# Tuning a minibinder against a MarR family regulator

The starting design is a helical minibinder of 77 residues that lays its first two helices against a bacterial transcriptional regulator of the MarR family. Nothing here was measured: all structures and effects on binding are computed predictions.

Target sequence: MSGATNPPWLTAEQQRIWRSCLAGVARIDSHLNLALAEFGLDLNEYEILVTLSESDDHSLRMSDLAQRVYQSRSRLTHTAKRMEEQGLLRRERANDDRRGVVASLTDEGMALLVEAAPTHVRSVRDILIDVATPDDLRALGRVMGAVLEVAD

Starting binder: SREERRKYAEALLPLMRAAVRQFEEGKANEKFLERVIRMFEAQAPELAAAGDPENLREIEEGLAILREILRRVRAAQ

Structure prediction before any mutation:
């Protein structure tokens, strides 16, 4: 009775904040994908290009790439296969004992990233950065940092 | 801003070098080359308006190289 009769309900204010968070994330996602569509990219593909470009030799093992872009290995594999068919990245089996698959950014993938980046940055500013005060952005950063620390 | 334009222009030089490398290796990709040329062409008016003649000159020199490569690639087809 006592353990089951007192759930940790959200306050009315916490519920409004939570609902705004969910709606805001969906709105941001939609806005960013719309802007990237003119380049034939979605946000997931753009983040793969960025992550590879920031890595040594513009390359990462597929397992490391999946971790860095917060995707499952199977979801990443589907996206990477499509990107490889478009000539944006290449996948090759590593020759060392690990036998993992390595994804590498192509010249074409790098060019598409460089071309899309200014539009993407502008869209990030328009939907989030410029609509918030610096203090609210710092608070958002602290909240999201705390979320990322929650153990599975 | 001036810093953002400078960083973007600096990112274009590696792409030009990639186009030159592909051509020298006999692996020129006409679509890639056309894309890089358009990116260079888009930068020239931005740099002129910003009053950045050194980067403008570099972009224009790169355009001349890229256009010559494209001409040769097309002539070999």
């Amino acid at each position: 009775m006592s353990g089951a009769t007192n759930p940790p309900w959200l306050t009315a204010e916490q519920q409004r904040i939570w609902r705004s968070c969910l709606a805001g994330v969906a709105r941001i996602d939609s806005h960013l994908n719309l802007a990237l569509a003119e380049f034939g990219l979605d946000l997931n593909e753009y983040e793969i290009l960025v992550t590879l470009s920031e890595s040594d030799d513009h390359s990462l093992r597929m397992s490391d790439l999946a971790q860095r872009v917060y995707q499952s290995r199977s979801r990443l594999t589907h996206t990477a296969k499509r990107m490889e068919e478009q000539g944006l990245l290449r996948r090759e089996r590593a020759n060392d004992d690990r036998r993992g698959v390595v994804a590498s950014l192509t010249d074409e993938g790098m060019a598409l990233l460089v071309e899309a980046a200014p539009t993407h940055v502008r869209s990030v500013r328009d939907i989030l950065i410029d609509v918030a005060t610096p203090d609210d952005l710092r608070a958002l950063g602290r909240v999201m940092g705390a979320v990322l620390e929650v153990a599975d | 801003s001036r810093e953002e334009r400078r960083k973007y222009a600096e990112a274009l030089l590696p792409l030009m070098r990639a186009a030159v490398r592909q051509f020298e290796e006999g692996k020129a990709n006409e679509k890639f080359l056309e894309r890089v040329i358009r990116m260079f062409e888009a930068q020239a008016p931005e740099l002129a308006a910003a009053g950045d003649p050194e980067n403008l000159r570099e972009i224009e020199e790169g355009l001349a190289i890229l256009r010559e490569i494209l001409r040769r690639v097309r002539a070999a087809q």

The site centres on the target's helical stretch from Asp107 to Pro118. From binder helix 1, Tyr8, Ala11 and Leu15 cover a nonpolar patch formed by target Met110, Ala111, Val114 and Pro118, while binder Ala18, Arg21 and Gln22 gather around target Asp107. From helix 2, Phe32, Arg35 and Met39 lie along the same stretch, with Arg35 forming a salt bridge to target Glu115.

## Trial 1: P14D

Carrying P14D, the design is predicted to bind far more strongly than the start. Neither residue makes a lasting target contact, although binder Tyr8 gains a hydrogen bond to the backbone of target Val114. Proline disrupts helices, so its removal may let helix 1 settle better. P14D is carried forward.

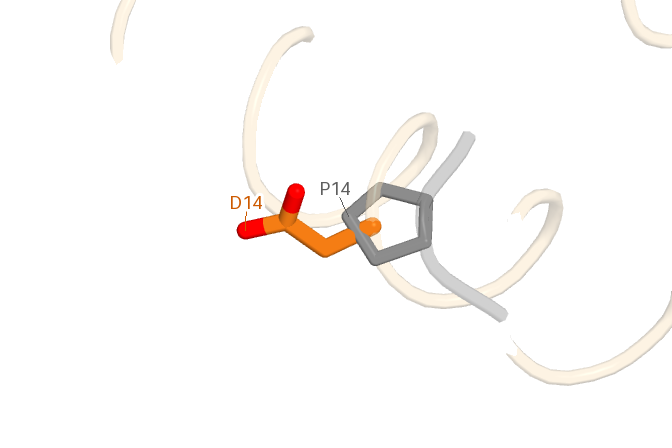
P14D, with the old side chain gray and the new one orange; target residues, blue elsewhere, are too distant to appear. The close-ups each come from a single predicted structure, whose polar contacts are dashed; the text counts only contacts that most of the models share.

## Trial 2: L15G

Following L15G, predicted binding is greatly reduced. Binder Leu15 nestles against target Met110, Ala111 and Val114, and with glycine no reliable pose emerges. Losing the side chain probably empties this hydrophobic contact and may loosen the helix.

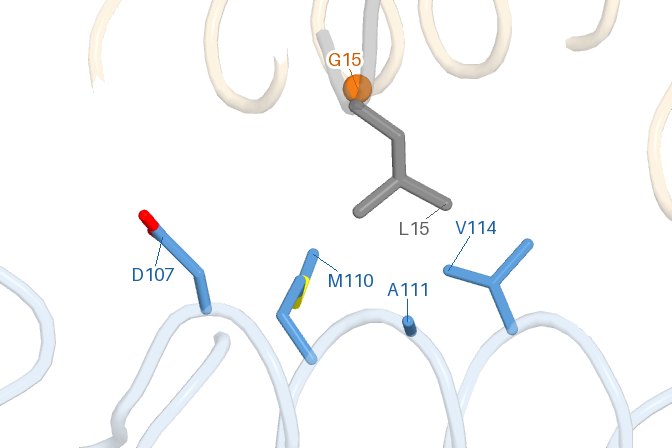
L15G laid onto the earlier pose, beside target Asp107, Met110, Ala111 and Val114.

## Trial 3: F32D

Applied to this binder, F32D is predicted to be detrimental. Binder Phe32 covers target Asp107, Glu108 and Ala111, whereas aspartate reaches only Glu108 and Ala111. The pose shifts, and binder Tyr8 loses its hold on target Val114 and Pro118. A small acid seems a poor substitute for a broad ring on this acidic surface.

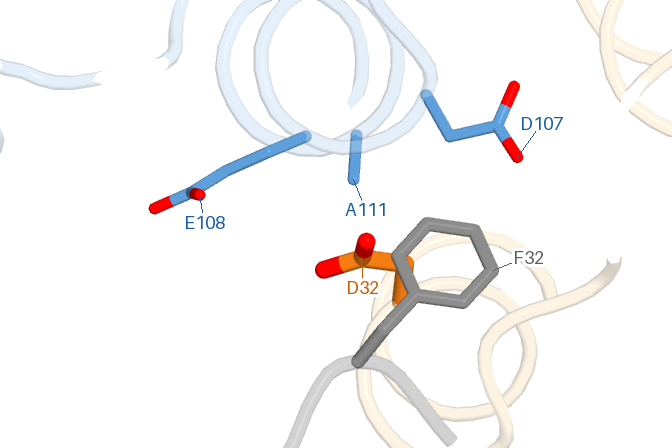
F32D beside target Asp107, Glu108 and Ala111.

## Trial 4: M39V and A42R

With M39V and A42R, the binder is expected to be stronger than the best design so far. Valine keeps methionine's contacts with target Val114 and Glu115. Binder Arg42, unlike alanine, grazes target Glu38, Phe39 and Glu115, and binder Arg38 gains a salt bridge to Glu115. Added positive charge may suit these acids, but neither mutation is tested alone. Both are kept.

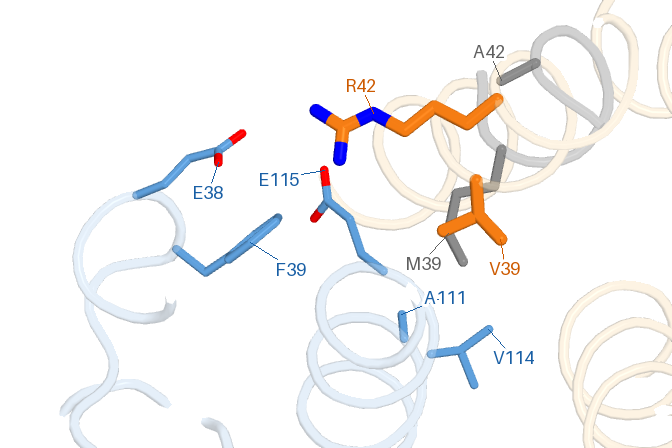
M39V and A42R near target Glu38, Phe39, Val114 and Glu115.

## Trial 5: L12F, A18I and E46T

After L12F, A18I and E46T, modelled binding falls sharply. Binder position 12 still only brushes target Val114, Ile18 presses more fully on target Asp107 than alanine does, and Thr46 loses a faint contact with target Arg122. These modest changes do not explain so large a loss.

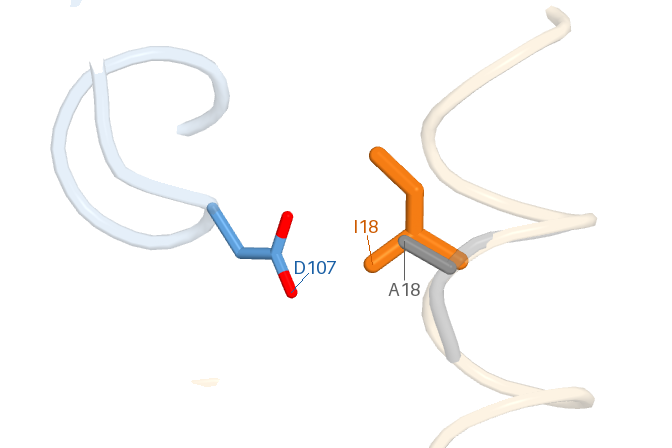
A18I beside target Asp107.

## Trial 6: Y8M and R38K

Together, Y8M and R38K are predicted to harm binding. Methionine still rests on target Val114 and Pro118 but cannot make tyrosine's hydrogen bond to the Val114 backbone. Lysine preserves the salt bridge to target Glu115. The missing hydroxyl is therefore the likelier cause, though it is not isolated.

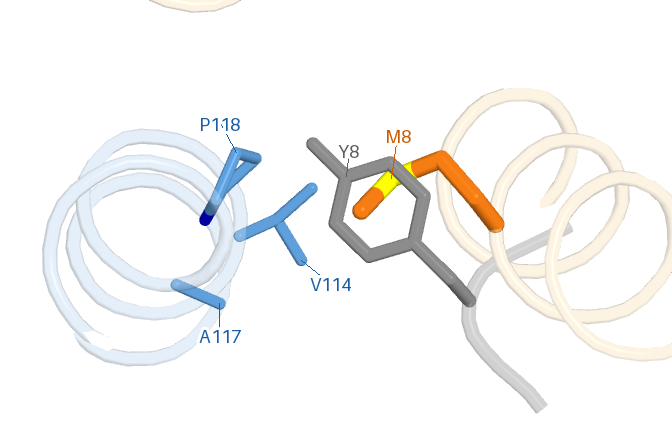
Y8M beside target Val114, Ala117 and Pro118.

## Trial 7: R42H

Carrying R42H, the binder is expected to bind about as well as the best design so far. Histidine gives up arginine's glancing contacts with target Glu38, Phe39 and Glu115, which suggests that they contribute little. The binder keeps Arg42.

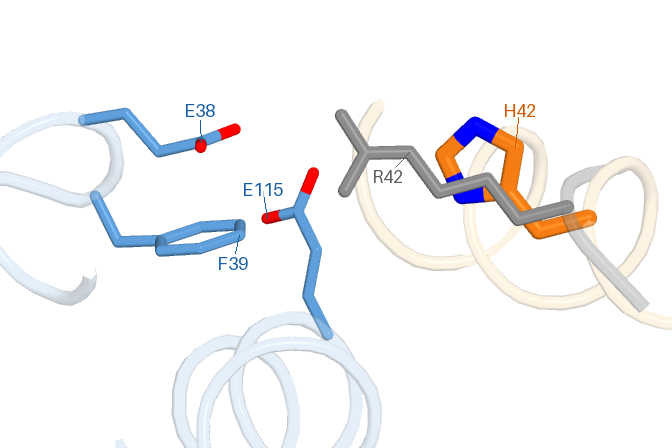
R42H near target Glu38, Phe39 and Glu115.

## Trial 8: V39R

Following V39R, computed binding is much weaker. Binder Val39 sits against target Val114 and Glu115, and the arginine variant cannot be placed with confidence. Despite the nearby acid, a position that accepts methionine and valine apparently has no place for a long, charged side chain.

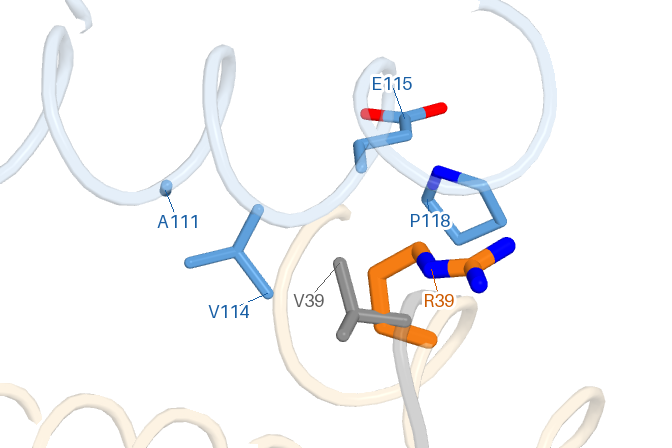
V39R beside target Ala111, Val114, Glu115 and Pro118.

## Trial 9: A18E, R38K and R42H

The combination of A18E, R38K and R42H is predicted to be highly detrimental. Replacing binder Ala18 with glutamate puts a negative charge against target Asp107, which loses its salt bridge to binder Arg21. Binder Lys38 still pairs with target Glu115, and R42H alone is neutral, so charge repulsion is the leading suspect.

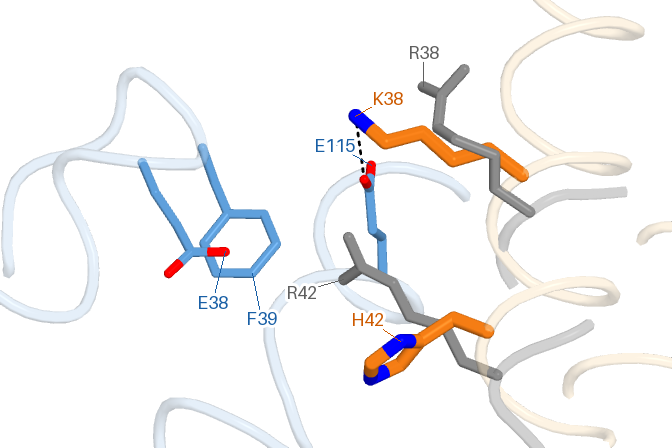
R38K and R42H near target Glu38, Phe39 and Glu115.

## Trial 10: Y8R, L15G and Q22M

With Y8R, L15G and Q22M, the binder is expected to be far weaker. No dependable pose remains. The mutations remove the binder side chains that hydrogen-bond to target Val114 and Asp107, along with the leucine between them. L15G is very damaging alone and could account for the result.

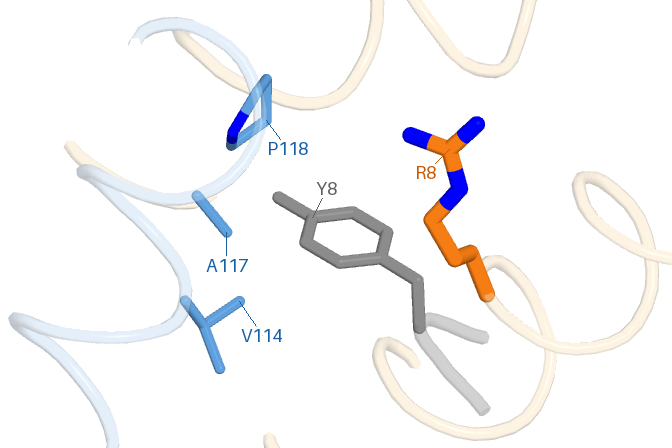
Y8R laid onto the earlier pose, beside target Val114, Ala117 and Pro118.

## Trial 11: R35Y

After R35Y, predicted binding drops steeply. Binder Arg35 lies across target Ala111 and Leu112 and pairs its charge with Glu115. The tyrosine variant has no convincing pose, plausibly because a rigid, neutral ring cannot supply both flexible packing and a salt bridge.

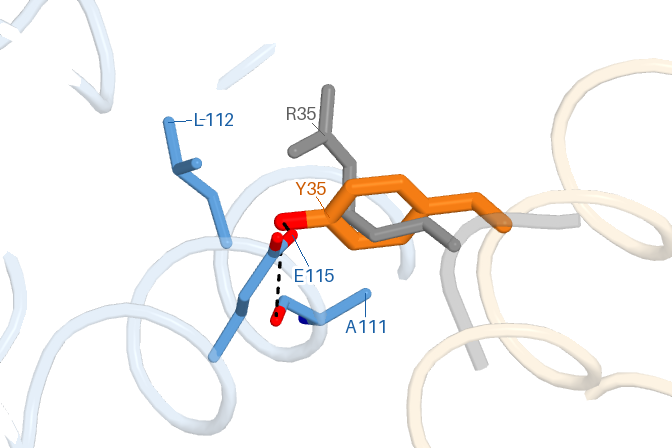
R35Y beside target Ala111, Leu112 and Glu115.

## Trial 12: L15K and Q22N

Applied together, L15K and Q22N are predicted to damage binding severely. The pose becomes uncertain. Lysine would bring a charge into leucine's nonpolar seat on target Met110, Ala111 and Val114, while asparagine may be too short to keep glutamine's hydrogen bond to target Asp107. Either could contribute.

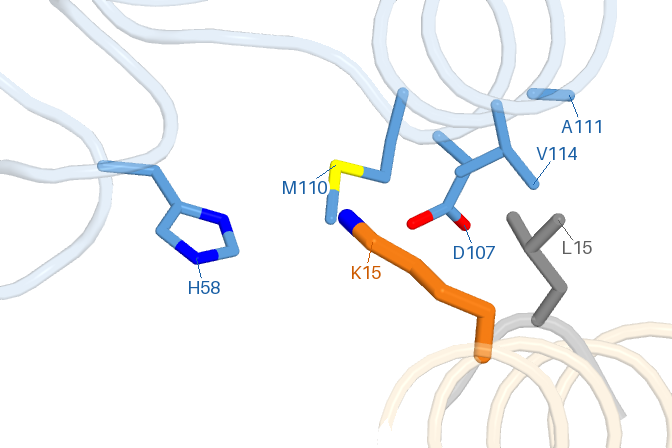
L15K laid onto the earlier pose, near target Met110, Ala111 and Val114.

## Trial 13: L15Y, R35L and Q43N

Carrying L15Y, R35L and Q43N, the design is expected to bind far more weakly. It cannot be positioned reliably. Tyrosine may be too bulky for the seat of binder Leu15, and leucine at 35 cannot pair with target Glu115. Binder Gln43 has no persistent contact to lose, making it a less likely cause.

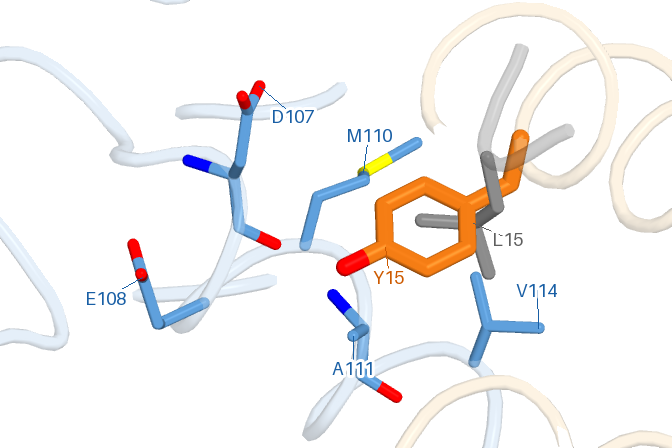
L15Y laid onto the earlier pose, near target Met110, Ala111 and Val114.

## Trial 14: K7R, E25R and R42E

Following K7R, E25R and R42E, modelled binding is greatly reduced. None of the new side chains holds a target contact. The light contacts of binder Arg42 disappear, as does the salt bridge from binder Arg21 to target Asp107. Glutamate at 42 might be repelled by target Glu38 and Glu115, but the contacts leave the cause unclear.

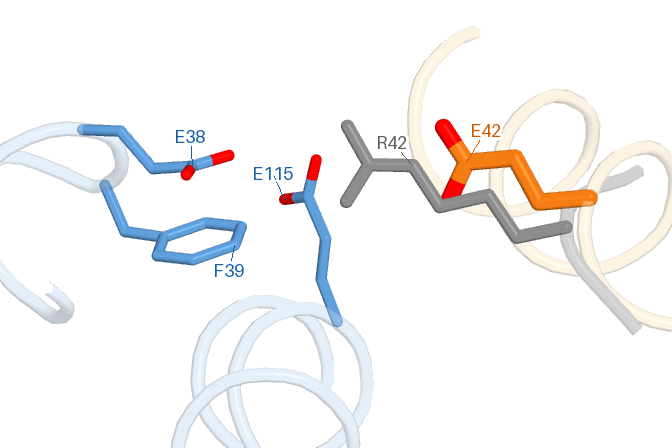
R42E near target Glu38, Phe39 and Glu115.

## Trial 15: F32K and R35W

In this binder, F32K and R35W are predicted to be very harmful. No trustworthy pose is found. The pair removes both the ring covering target Asp107, Glu108 and Ala111 and an arginine paired with target Glu115. Placing lysine near the acids apparently does not compensate.

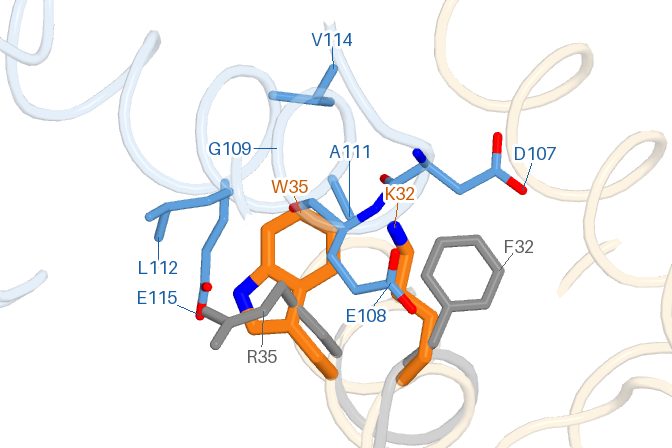
F32K and R35W laid onto the earlier pose, near target Asp107, Glu108, Ala111, Leu112 and Glu115.

## Trial 16: A11Q, M16A and P53E

With A11Q, M16A and P53E, the binder is expected to be stronger than the best design so far. Binder Ala11 by now only skims target Met110 and Val114, whereas the longer glutamine rests against Val114. Binder positions 16 and 53 make no lasting target contact before or after. The added packing may help, though indirect effects are also possible. All three are carried forward.

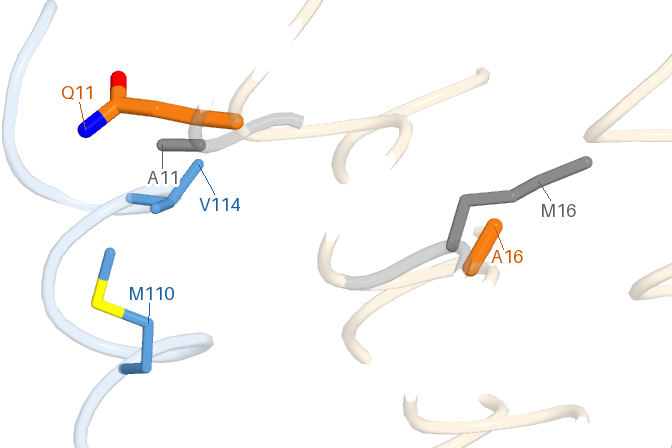
A11Q and M16A, shown with target Met110 and Val114.

## Trial 17: L15H

After L15H, computed binding is far weaker. Leucine's fit against target Met110, Ala111 and Val114 gives way to an uncertain pose. A polar ring probably matches this patch poorly, consistent with the losses in every other variant that replaces binder Leu15.

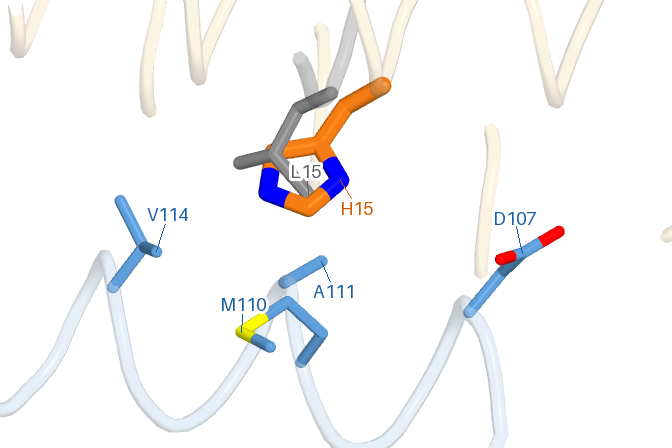
L15H beside target Asp107, Met110, Ala111 and Val114.

## Trial 18: R35M and R42M

Together, R35M and R42M are predicted to be detrimental. Binder Arg35 now forms salt bridges with target Glu108 and Glu115; methionine loses them but lies against Glu108, Ala111 and Leu112. Binder position 42 remains marginal. Lost charge pairing probably explains the decline, and the retained packing may be why it is milder than with R35Y.

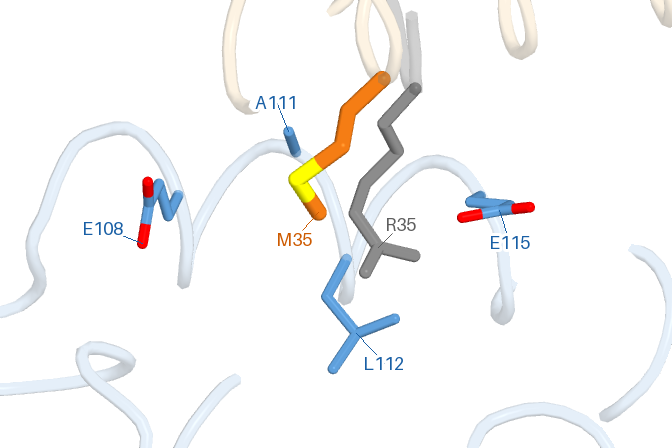
R35M beside target Glu108, Ala111, Leu112 and Glu115.

## The final design and what the target wants

The best design overall comes from trial 16. It carries A11Q, P14D, M16A, M39V, A42R and P53E, and is predicted to bind far better than the start, with a confidently modelled interface.

Final binder: SREERRKYAEQLLDLARAAVRQFEEGKANEKFLERVIRVFERQAPELAAAGDEENLREIEEGLAILREILRRVRAAQ

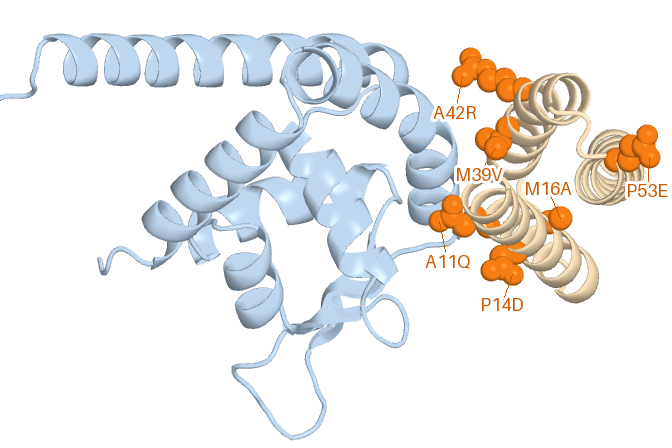
The final complex, with the target pale blue, the binder pale orange and side chains that differ from the start as orange spheres.

The predictions favor a binder that covers the target's nonpolar patch and complements the acids around it. On binder helix 1, this means leucine at 15 against target Met110, Ala111 and Val114, and tyrosine at 8 for packing and a backbone hydrogen bond. Binder Gln11 and Gln22 add contacts to target Val114 and Asp107, respectively, and aspartate is preferred to proline at 14. On helix 2, they favor phenylalanine at 32, arginine at 35 between target Glu108 and Glu115, a positive side chain at 38 and a nonpolar one at 39.

They argue against glycine, polar or bulky replacements at binder position 15, aspartate at 32, uncharged residues at 35 and arginine at 39. Acids at 18 and 42 also look unfavorable, although that evidence comes only from combined mutations.